Mutations in a minibinder designed against prefoldin subunit alpha

The target was prefoldin subunit alpha from Nitrososphaerota.

Target sequence: MSAEERLYSLAAQLKMLEAYLNDLIAREATIVRFVQDARLAIDAIRGLDAKDGGDLYTLMPIGMGVYVHAKVSTKDKLLVSVGSGVAIEKSREDAIAYIESRVKELESALISISNQKQELQSRIEGVRGEMNSIMQQMQGEERQRQKG

Starting binder sequence: MTREEFLEKAREIIKFVKENFKPKDLSPEERKKKLRFSIHLVGQAEGLNADQVKEAKEIFDAQ

Backbone model:
């Protein structure tokens, strides 16, 4: 395989590795956002303290900077969507446990993605280094021809 | 978002919620709890992440 052919092959490989790295980064960002949303939900649920009962007053955003004055039941169970258009009533504690279980699965995925990213970055550095070495050799050979 | 931009936004959210709080005749403890919940929802609507919402509530608690 000529040096030019090897450079083309390495460039193609680099392009594939970089695309995969970008995909991992995007997937990581999606999971991080979900975990943040989950933490917000858990904190909101804990704020629905039913101590002494009664409705919880709140300003409820409905979008575009518009708010309604709302009363939120603190005695009712929460309605939790569990997929496929199915919703289940859960206590606050059970809803939090459900969310925490989902978060633990996603945190495991984040660890796996982090390991894959690190390995992929090392591969990319290796490919770039080999490409640079070949290009330096080609420049050295060109200088020798010009002198000779 | 810079640290200063966050702190300014957090103070604005706290002020907004306090100024538009309708309920009367609540104990200071009950009032504080209900204001904290509103700060949570407004902060979320304003694009604060979980850590930022938590800190906004802590700033409110310190007042």
């Amino acid at each position: 395989m000529s040096a030019e052919e090897r450079l083309y092959s390495l460039a193609a490989q680099l392009k594939m590795l970089e695309a995969y790295l970008n995909d991992l980064i995007a997937r990581e960002a999606t999971i991080v956002r979900f975990v943040q949303d989950a933490r917000l939900a858990i904190d909101a649920i804990r704020g629905l303290d039913a101590k002494d009962g009664g409705d919880l007053y709140t300003l409820m955003p409905i979008g575009m900077g518009v708010y309604v004055h709302a009363k939120v039941s603190t005695k009712d169970k929460l309605l939790v969507s569990v997929g496929s258009g199915v919703a289940i009533e859960k206590s606050r504690e059970d809803a939090i446990a459900y969310i925490e279980s989902r978060v633990k699965e996603l945190e495991s995925a984040l660890i796996s993605i982090s390991n894959q990213k690190q390995e992929l970055q090392s591969r990319i550095e290796g490919v770039r280094g080999e490409m640079n070495s070949i290009m330096q050799q080609m420049q050295g050979e060109e200088r020798q021809r010009q002198k000779g | 978002m810079t640290r200063e931009e966050f702190l300014e936004k957090a103070r604005e959210i706290i002020k907004f919620v306090k100024e538009n709080f309708k309920p009367k005749d609540l104990s200071p403890e009950e009032r504080k709890k209900k204001l904290r919940f509103s700060i949570h929802l407004v902060g979320q609507a304003e694009g604060l992440n979980a850590d930022q919402v938590k800190e906004a509530k802590e700033i409110f608690d310190a007042q």

All structures and binding effects described here were computed, and none was measured.

1. Mutating Leu35 to Met, in the binder's second helix, gave a far better predicted binder. The starting design could not be placed reliably on the target, and Met35 made no lasting contact with it, so any benefit was presumably indirect. This mutant became the parent sequence.

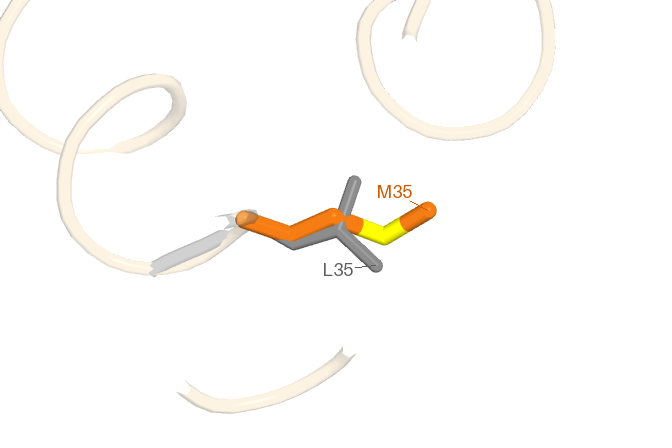
Leu35 to Met, with the old side chain gray and the new one orange; target residues, blue in the close-ups, are too distant to appear here. Here and below, any dashes link polar atoms that lie close in one sampled model; a bond that most other predictions lack is treated as absent in the text.

2. The Phe16 to Met mutant, altered in the first helix, came out behind the parent sequence in the prediction. Both side chains rested against target Leu59 and Tyr67, and binder Glu46 gained a hydrogen bond to that tyrosine. A rigid aromatic ring may have suited this hydrophobic patch better than a flexible chain.

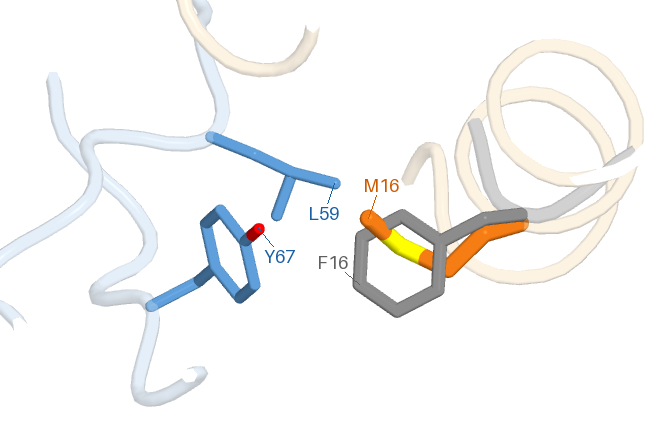
Phe16 to Met, with target Leu59 and Tyr67.

3. With Ala56 mutated to Leu in the third helix, the binder was predicted to bind more tightly. Neither residue touched the target consistently, and binder Lys34 stopped packing against target Leu56, so the contacts did not explain the gain. The mutation was kept.

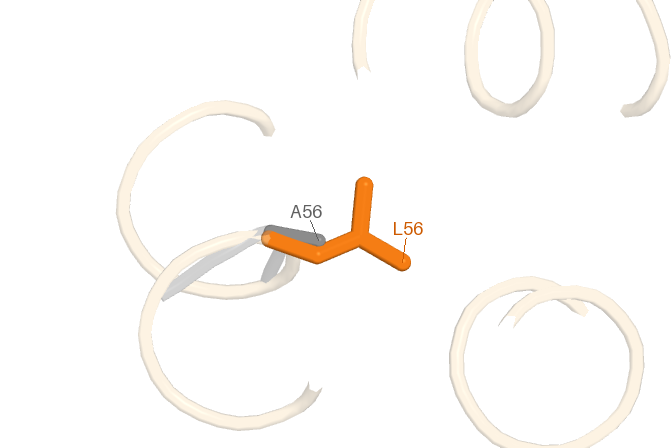
Ala56 to Leu, with no target residue near enough to be drawn.

4. Lys34 to Gln in the second helix, together with Leu48 to Arg in the following loop, came out ahead in the prediction. Lys34 had formed a salt bridge with target Asp52, whereas Gln34 packed against target Leu56 and hydrogen-bonded to the backbone of target Tyr57, as a neutral amide is well suited to do along a strand. Residue 48 only grazed target Leu40 in either form. Binder Asn20 gained a hydrogen bond from its backbone to target Tyr57, and binder Glu30 engaged target Ala50 and Lys51. The mutations could not be credited separately, and both entered the parent sequence.

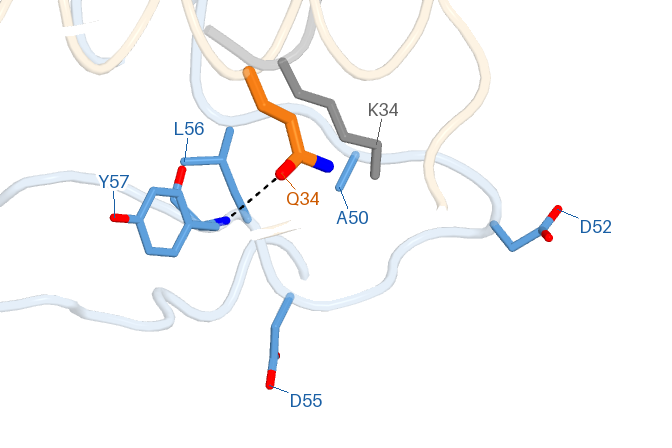
Lys34 to Gln, with target Asp52, Leu56 and Tyr57.

5. Combining Asn20 to Ile and Glu46 to Leu, in the first and second helices respectively, made a far poorer predicted binder. Ile20 lay against target Leu59 but lacked the backbone hydrogen bond to target Tyr57, while residue 46 remained at the fringe of target Tyr67. Either loss of a polar side chain could have been responsible.

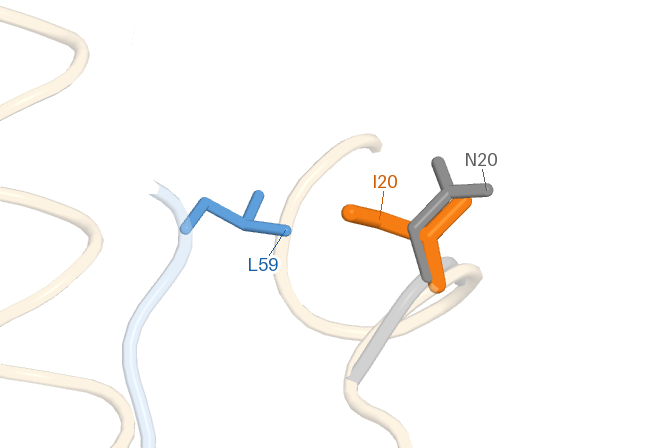
Asn20 to Ile, with target Leu59.

6. The Leu41 to Tyr mutant was predicted to bind far more weakly. Leu41, in the second helix, had nestled against target Met60 and Pro61, but with tyrosine no reliable binding position emerged. The larger, hydroxyl-bearing ring probably did not fit this nonpolar site.

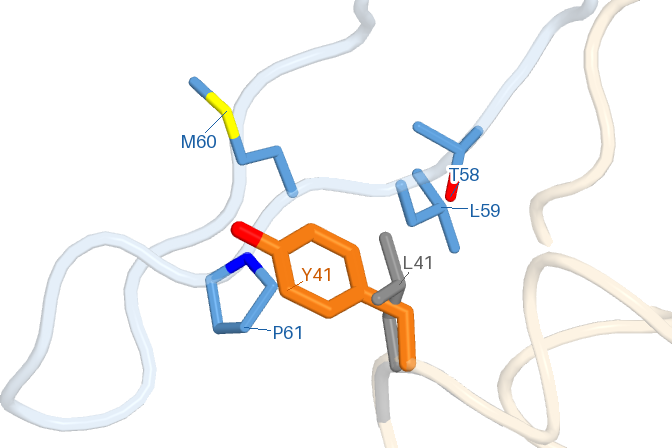
Leu41 to Tyr, with target Met60 and Pro61.

7. Phe21 to Tyr, in the first loop, paired with Gln34 to Lys, fell far behind in the prediction. Phe21 had packed against target Tyr57 and Gln34 had bonded to its backbone, whereas the mutant could not be placed with confidence. Lys34 had been compatible with a defined complex earlier, so its return need not have been the whole cause.

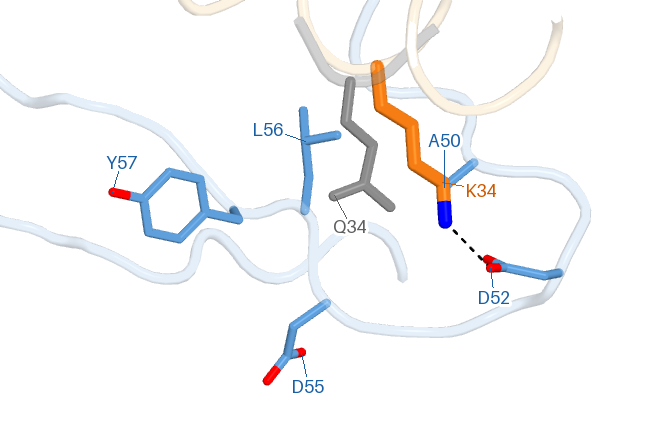
Gln34 to Lys, with target Asp52, Leu56 and Tyr57.

8. Gln34 to Val alone produced a much poorer predicted binder, and the model settled on no dependable arrangement of the complex. Valine is short, cannot hydrogen-bond through its side chain and is less at home in helices. This suggested that glutamine's reach to the backbone of target Tyr57, its helical preference, or both, mattered.

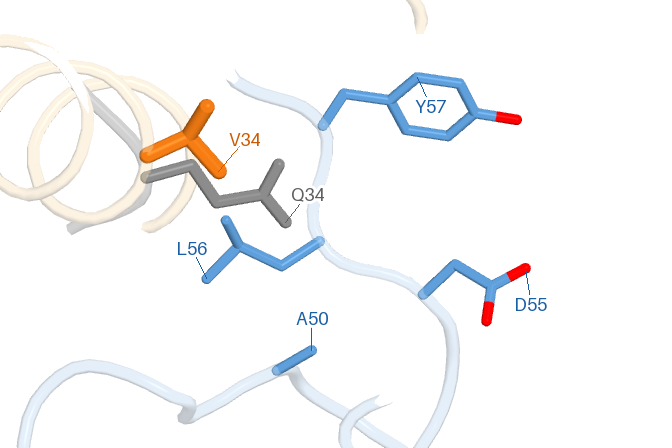
Gln34 to Val, with target Leu56 and Tyr57.

9. When Glu30 was mutated to Tyr in the second helix, predicted binding became much weaker. Glu30 had packed against target Ala50 and Lys51 and hydrogen-bonded to the latter's backbone; the tyrosine merely brushed target Asp52, Gly53 and Asp55. Binder Asn20 and Asn49 also lost their contacts with target Tyr57 and Gln36, respectively. The ring seemed unable to replace the carboxylate's hold on this loop.

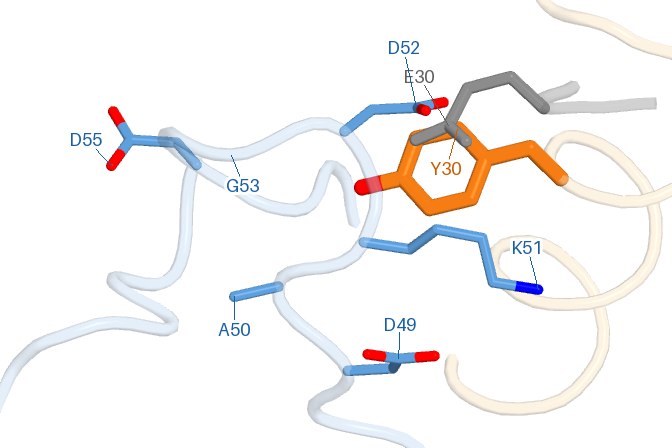
Glu30 to Tyr, with the target loop around Ala50, Lys51 and Asp52.

10. A mutant carrying Glu30 to Gln and His40 to Arg, both in the second helix, came out far behind in the prediction. Gln30 bonded to target Asp52 instead of the Lys51 backbone. His40 had lain along target Leu40, Asp43 and Ala44; Arg40 left the leucine and formed a salt bridge with target Asp43, as did binder Lys57. Meanwhile binder Lys33 lost its salt bridge with target Asp49. The new charge pairs apparently did not compensate for the contacts surrendered.

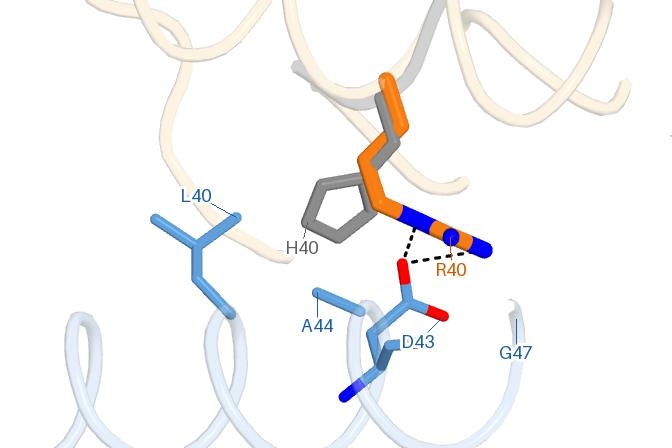
His40 to Arg, with target Leu40, Asp43 and Ala44.

11. Val42 to Ile, in the second helix, left predicted binding about the same. Isoleucine kept the packing against target Tyr67 and also reached target Pro61, while binder Asn20 lost its hydrogen bond to target Tyr57. The site appeared to tolerate a slightly larger aliphatic residue, but the parent sequence was retained.

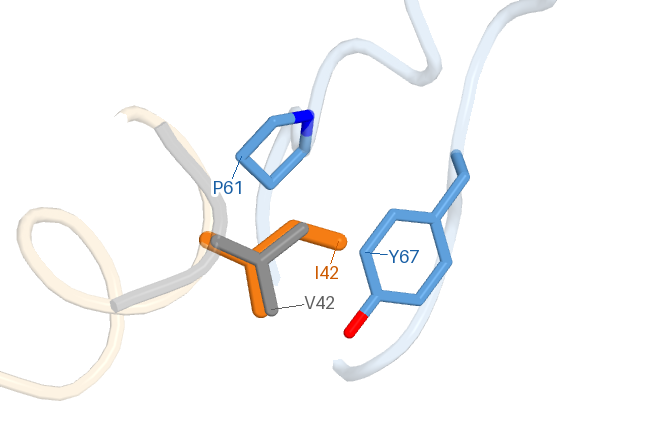
Val42 to Ile, with target Pro61 and Tyr67.

12. With Phe37 to Leu and Gln44 to Ser in the second helix, the binder was predicted to bind more weakly. Phe37 had spanned target Ala44, Gly47, Leu48, Leu56 and Thr58, and leucine no longer reached Leu48 or Thr58. Ser44 scarcely met target Leu40, against which the glutamine had packed. Either shorter side chain may have left the interface underfilled.

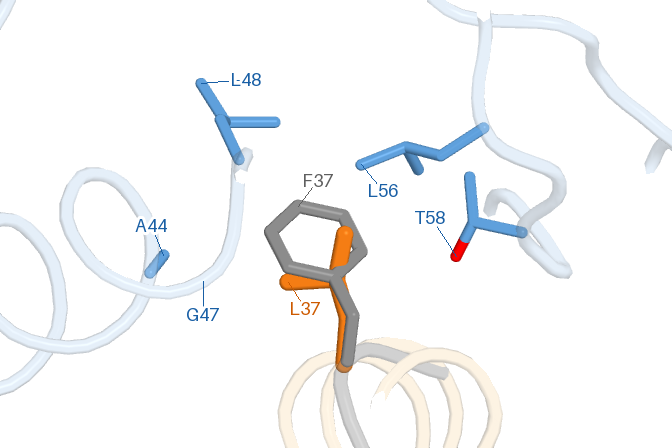
Phe37 to Leu, with target Ala44, Gly47, Leu48, Leu56 and Thr58.

13. Lys22 to Asp in the first loop, combined with Val42 to Asp, yielded a far poorer predicted binder. Lys22 had stretched across target Tyr57 and His69, whereas the short aspartate only skimmed the tyrosine. Asp42 packed against and hydrogen-bonded to target Tyr67, but placing a charge on this hydrophobic patch was probably costly. Binder Phe16 also lost target Leu59, although binder Arg36 gained a salt bridge with target Asp43.

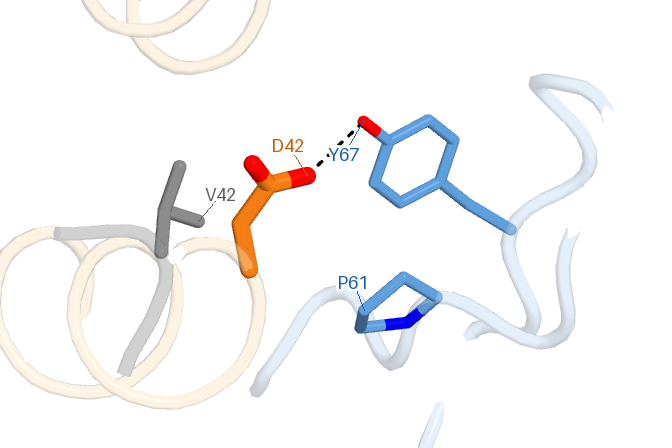
Val42 to Asp, with target Pro61 and Tyr67.

14. On its own, Phe37 to Leu came out far behind in the prediction. Leucine retained target Ala44, Leu56 and Thr58 but lost Gly47 and Leu48, which implied that the broad ring was needed to fill the space between the target's helix and strand. The contacts did not reveal why the loss had been milder alongside Ser44.

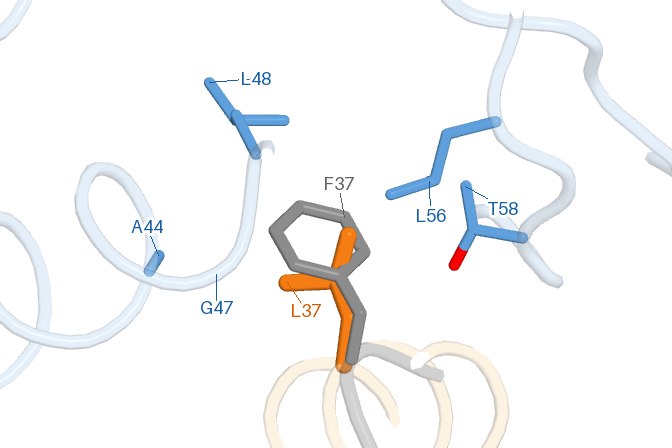
Phe37 to Leu, with target Ala44, Gly47, Leu48, Leu56 and Thr58.

15. The mutant with Leu41 to Phe and Ala45 to Leu was predicted to bind much more weakly. The original residues, a helical turn apart, had both rested on target Pro61, and enlarging them left the binder without a well-defined position. Crowding was a plausible cause, as with tyrosine at position 41, though neither mutation was isolated.

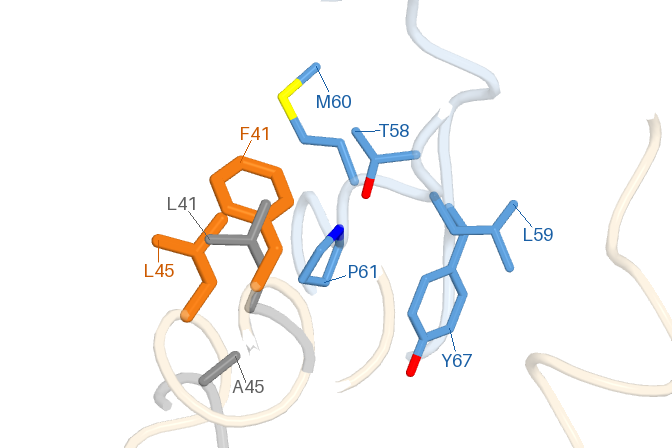
Leu41 to Phe and Ala45 to Leu, with target Met60, Pro61 and Tyr67.

16. Asn20 to Trp, with Pro23 to Met in the first loop, made a far poorer predicted binder. Trp20 covered target Tyr57, Thr58, Leu59 and His69 and hydrogen-bonded to the histidine. However, Met23 lost the proline's packing against target Tyr57, and binder Lys22 left both Tyr57 and His69 as binder Lys24 and Leu26 moved onto the tyrosine. The added bulk or the missing proline may have rearranged the loop unfavorably.

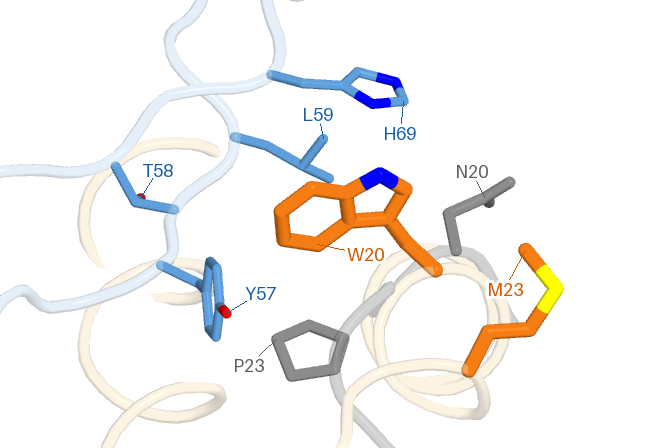
Asn20 to Trp and Pro23 to Met, with target Tyr57, Leu59 and His69.

17. Lys22 to Phe came out behind in the prediction. The ring still lay against target Tyr57 but missed His69, and binder Asn20 lost its backbone hydrogen bond to the tyrosine. As with aspartate here, the replacement seemed to lack lysine's long, flexible reach.

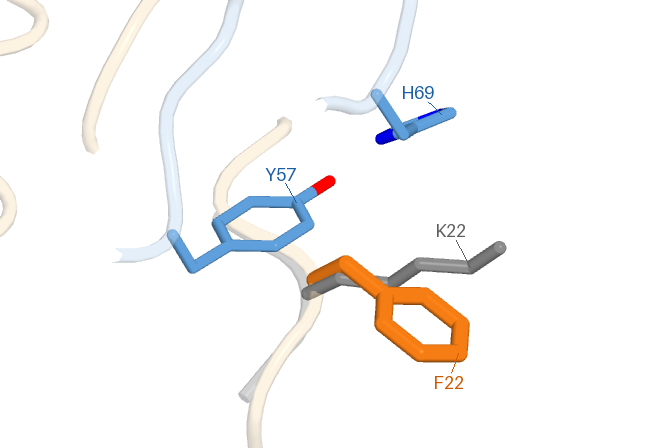
Lys22 to Phe, with target Tyr57 and His69.

The best design overall was mutant 4, which carried Lys34 to Gln, Leu35 to Met, Leu48 to Arg and Ala56 to Leu. It was a far better predicted binder than the starting design, with a confidently modelled interface.

Final binder sequence: MTREEFLEKAREIIKFVKENFKPKDLSPEERKKQMRFSIHLVGQAEGRNADQVKELKEIFDAQ

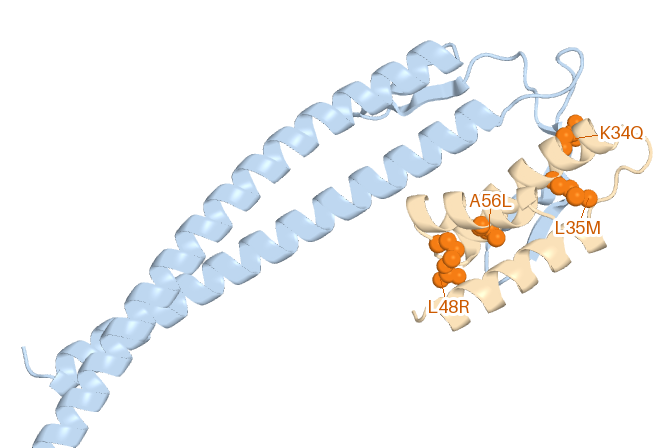
The final complex, with the target pale blue, the binder pale orange and the side chains that differ from the start as orange spheres.

The predictions favored a binder that laid its second helix across the target's helix and neighboring strand. Single mutations supported a broad aromatic ring at binder position 37, near target Gly47 and Leu48, and leucine at 41 against target Met60 and Pro61. They also favored phenylalanine at 16 and valine or isoleucine at 42, beside target Tyr67. Among polar residues, they supported Glu30 and Gln34, which bonded to the target backbone at Lys51 and Tyr57, and Lys22, which spanned target Tyr57 and His69. Binder Met35 and Leu56 were favored without any steady target contact.

Evidence for keeping binder Asn20, Phe21, Pro23, His40, Gln44 and Ala45 came only from paired mutations, and the salt bridges from binder Lys33 and Asp51 to target Asp49 and Arg39 were never tested directly. The predictions argued against shrinking residue 37, placing a ring at 30 or 41, or shortening 34 to valine, and less certainly against a charge at 42. New contacts did not, by themselves, bring tighter predicted binding.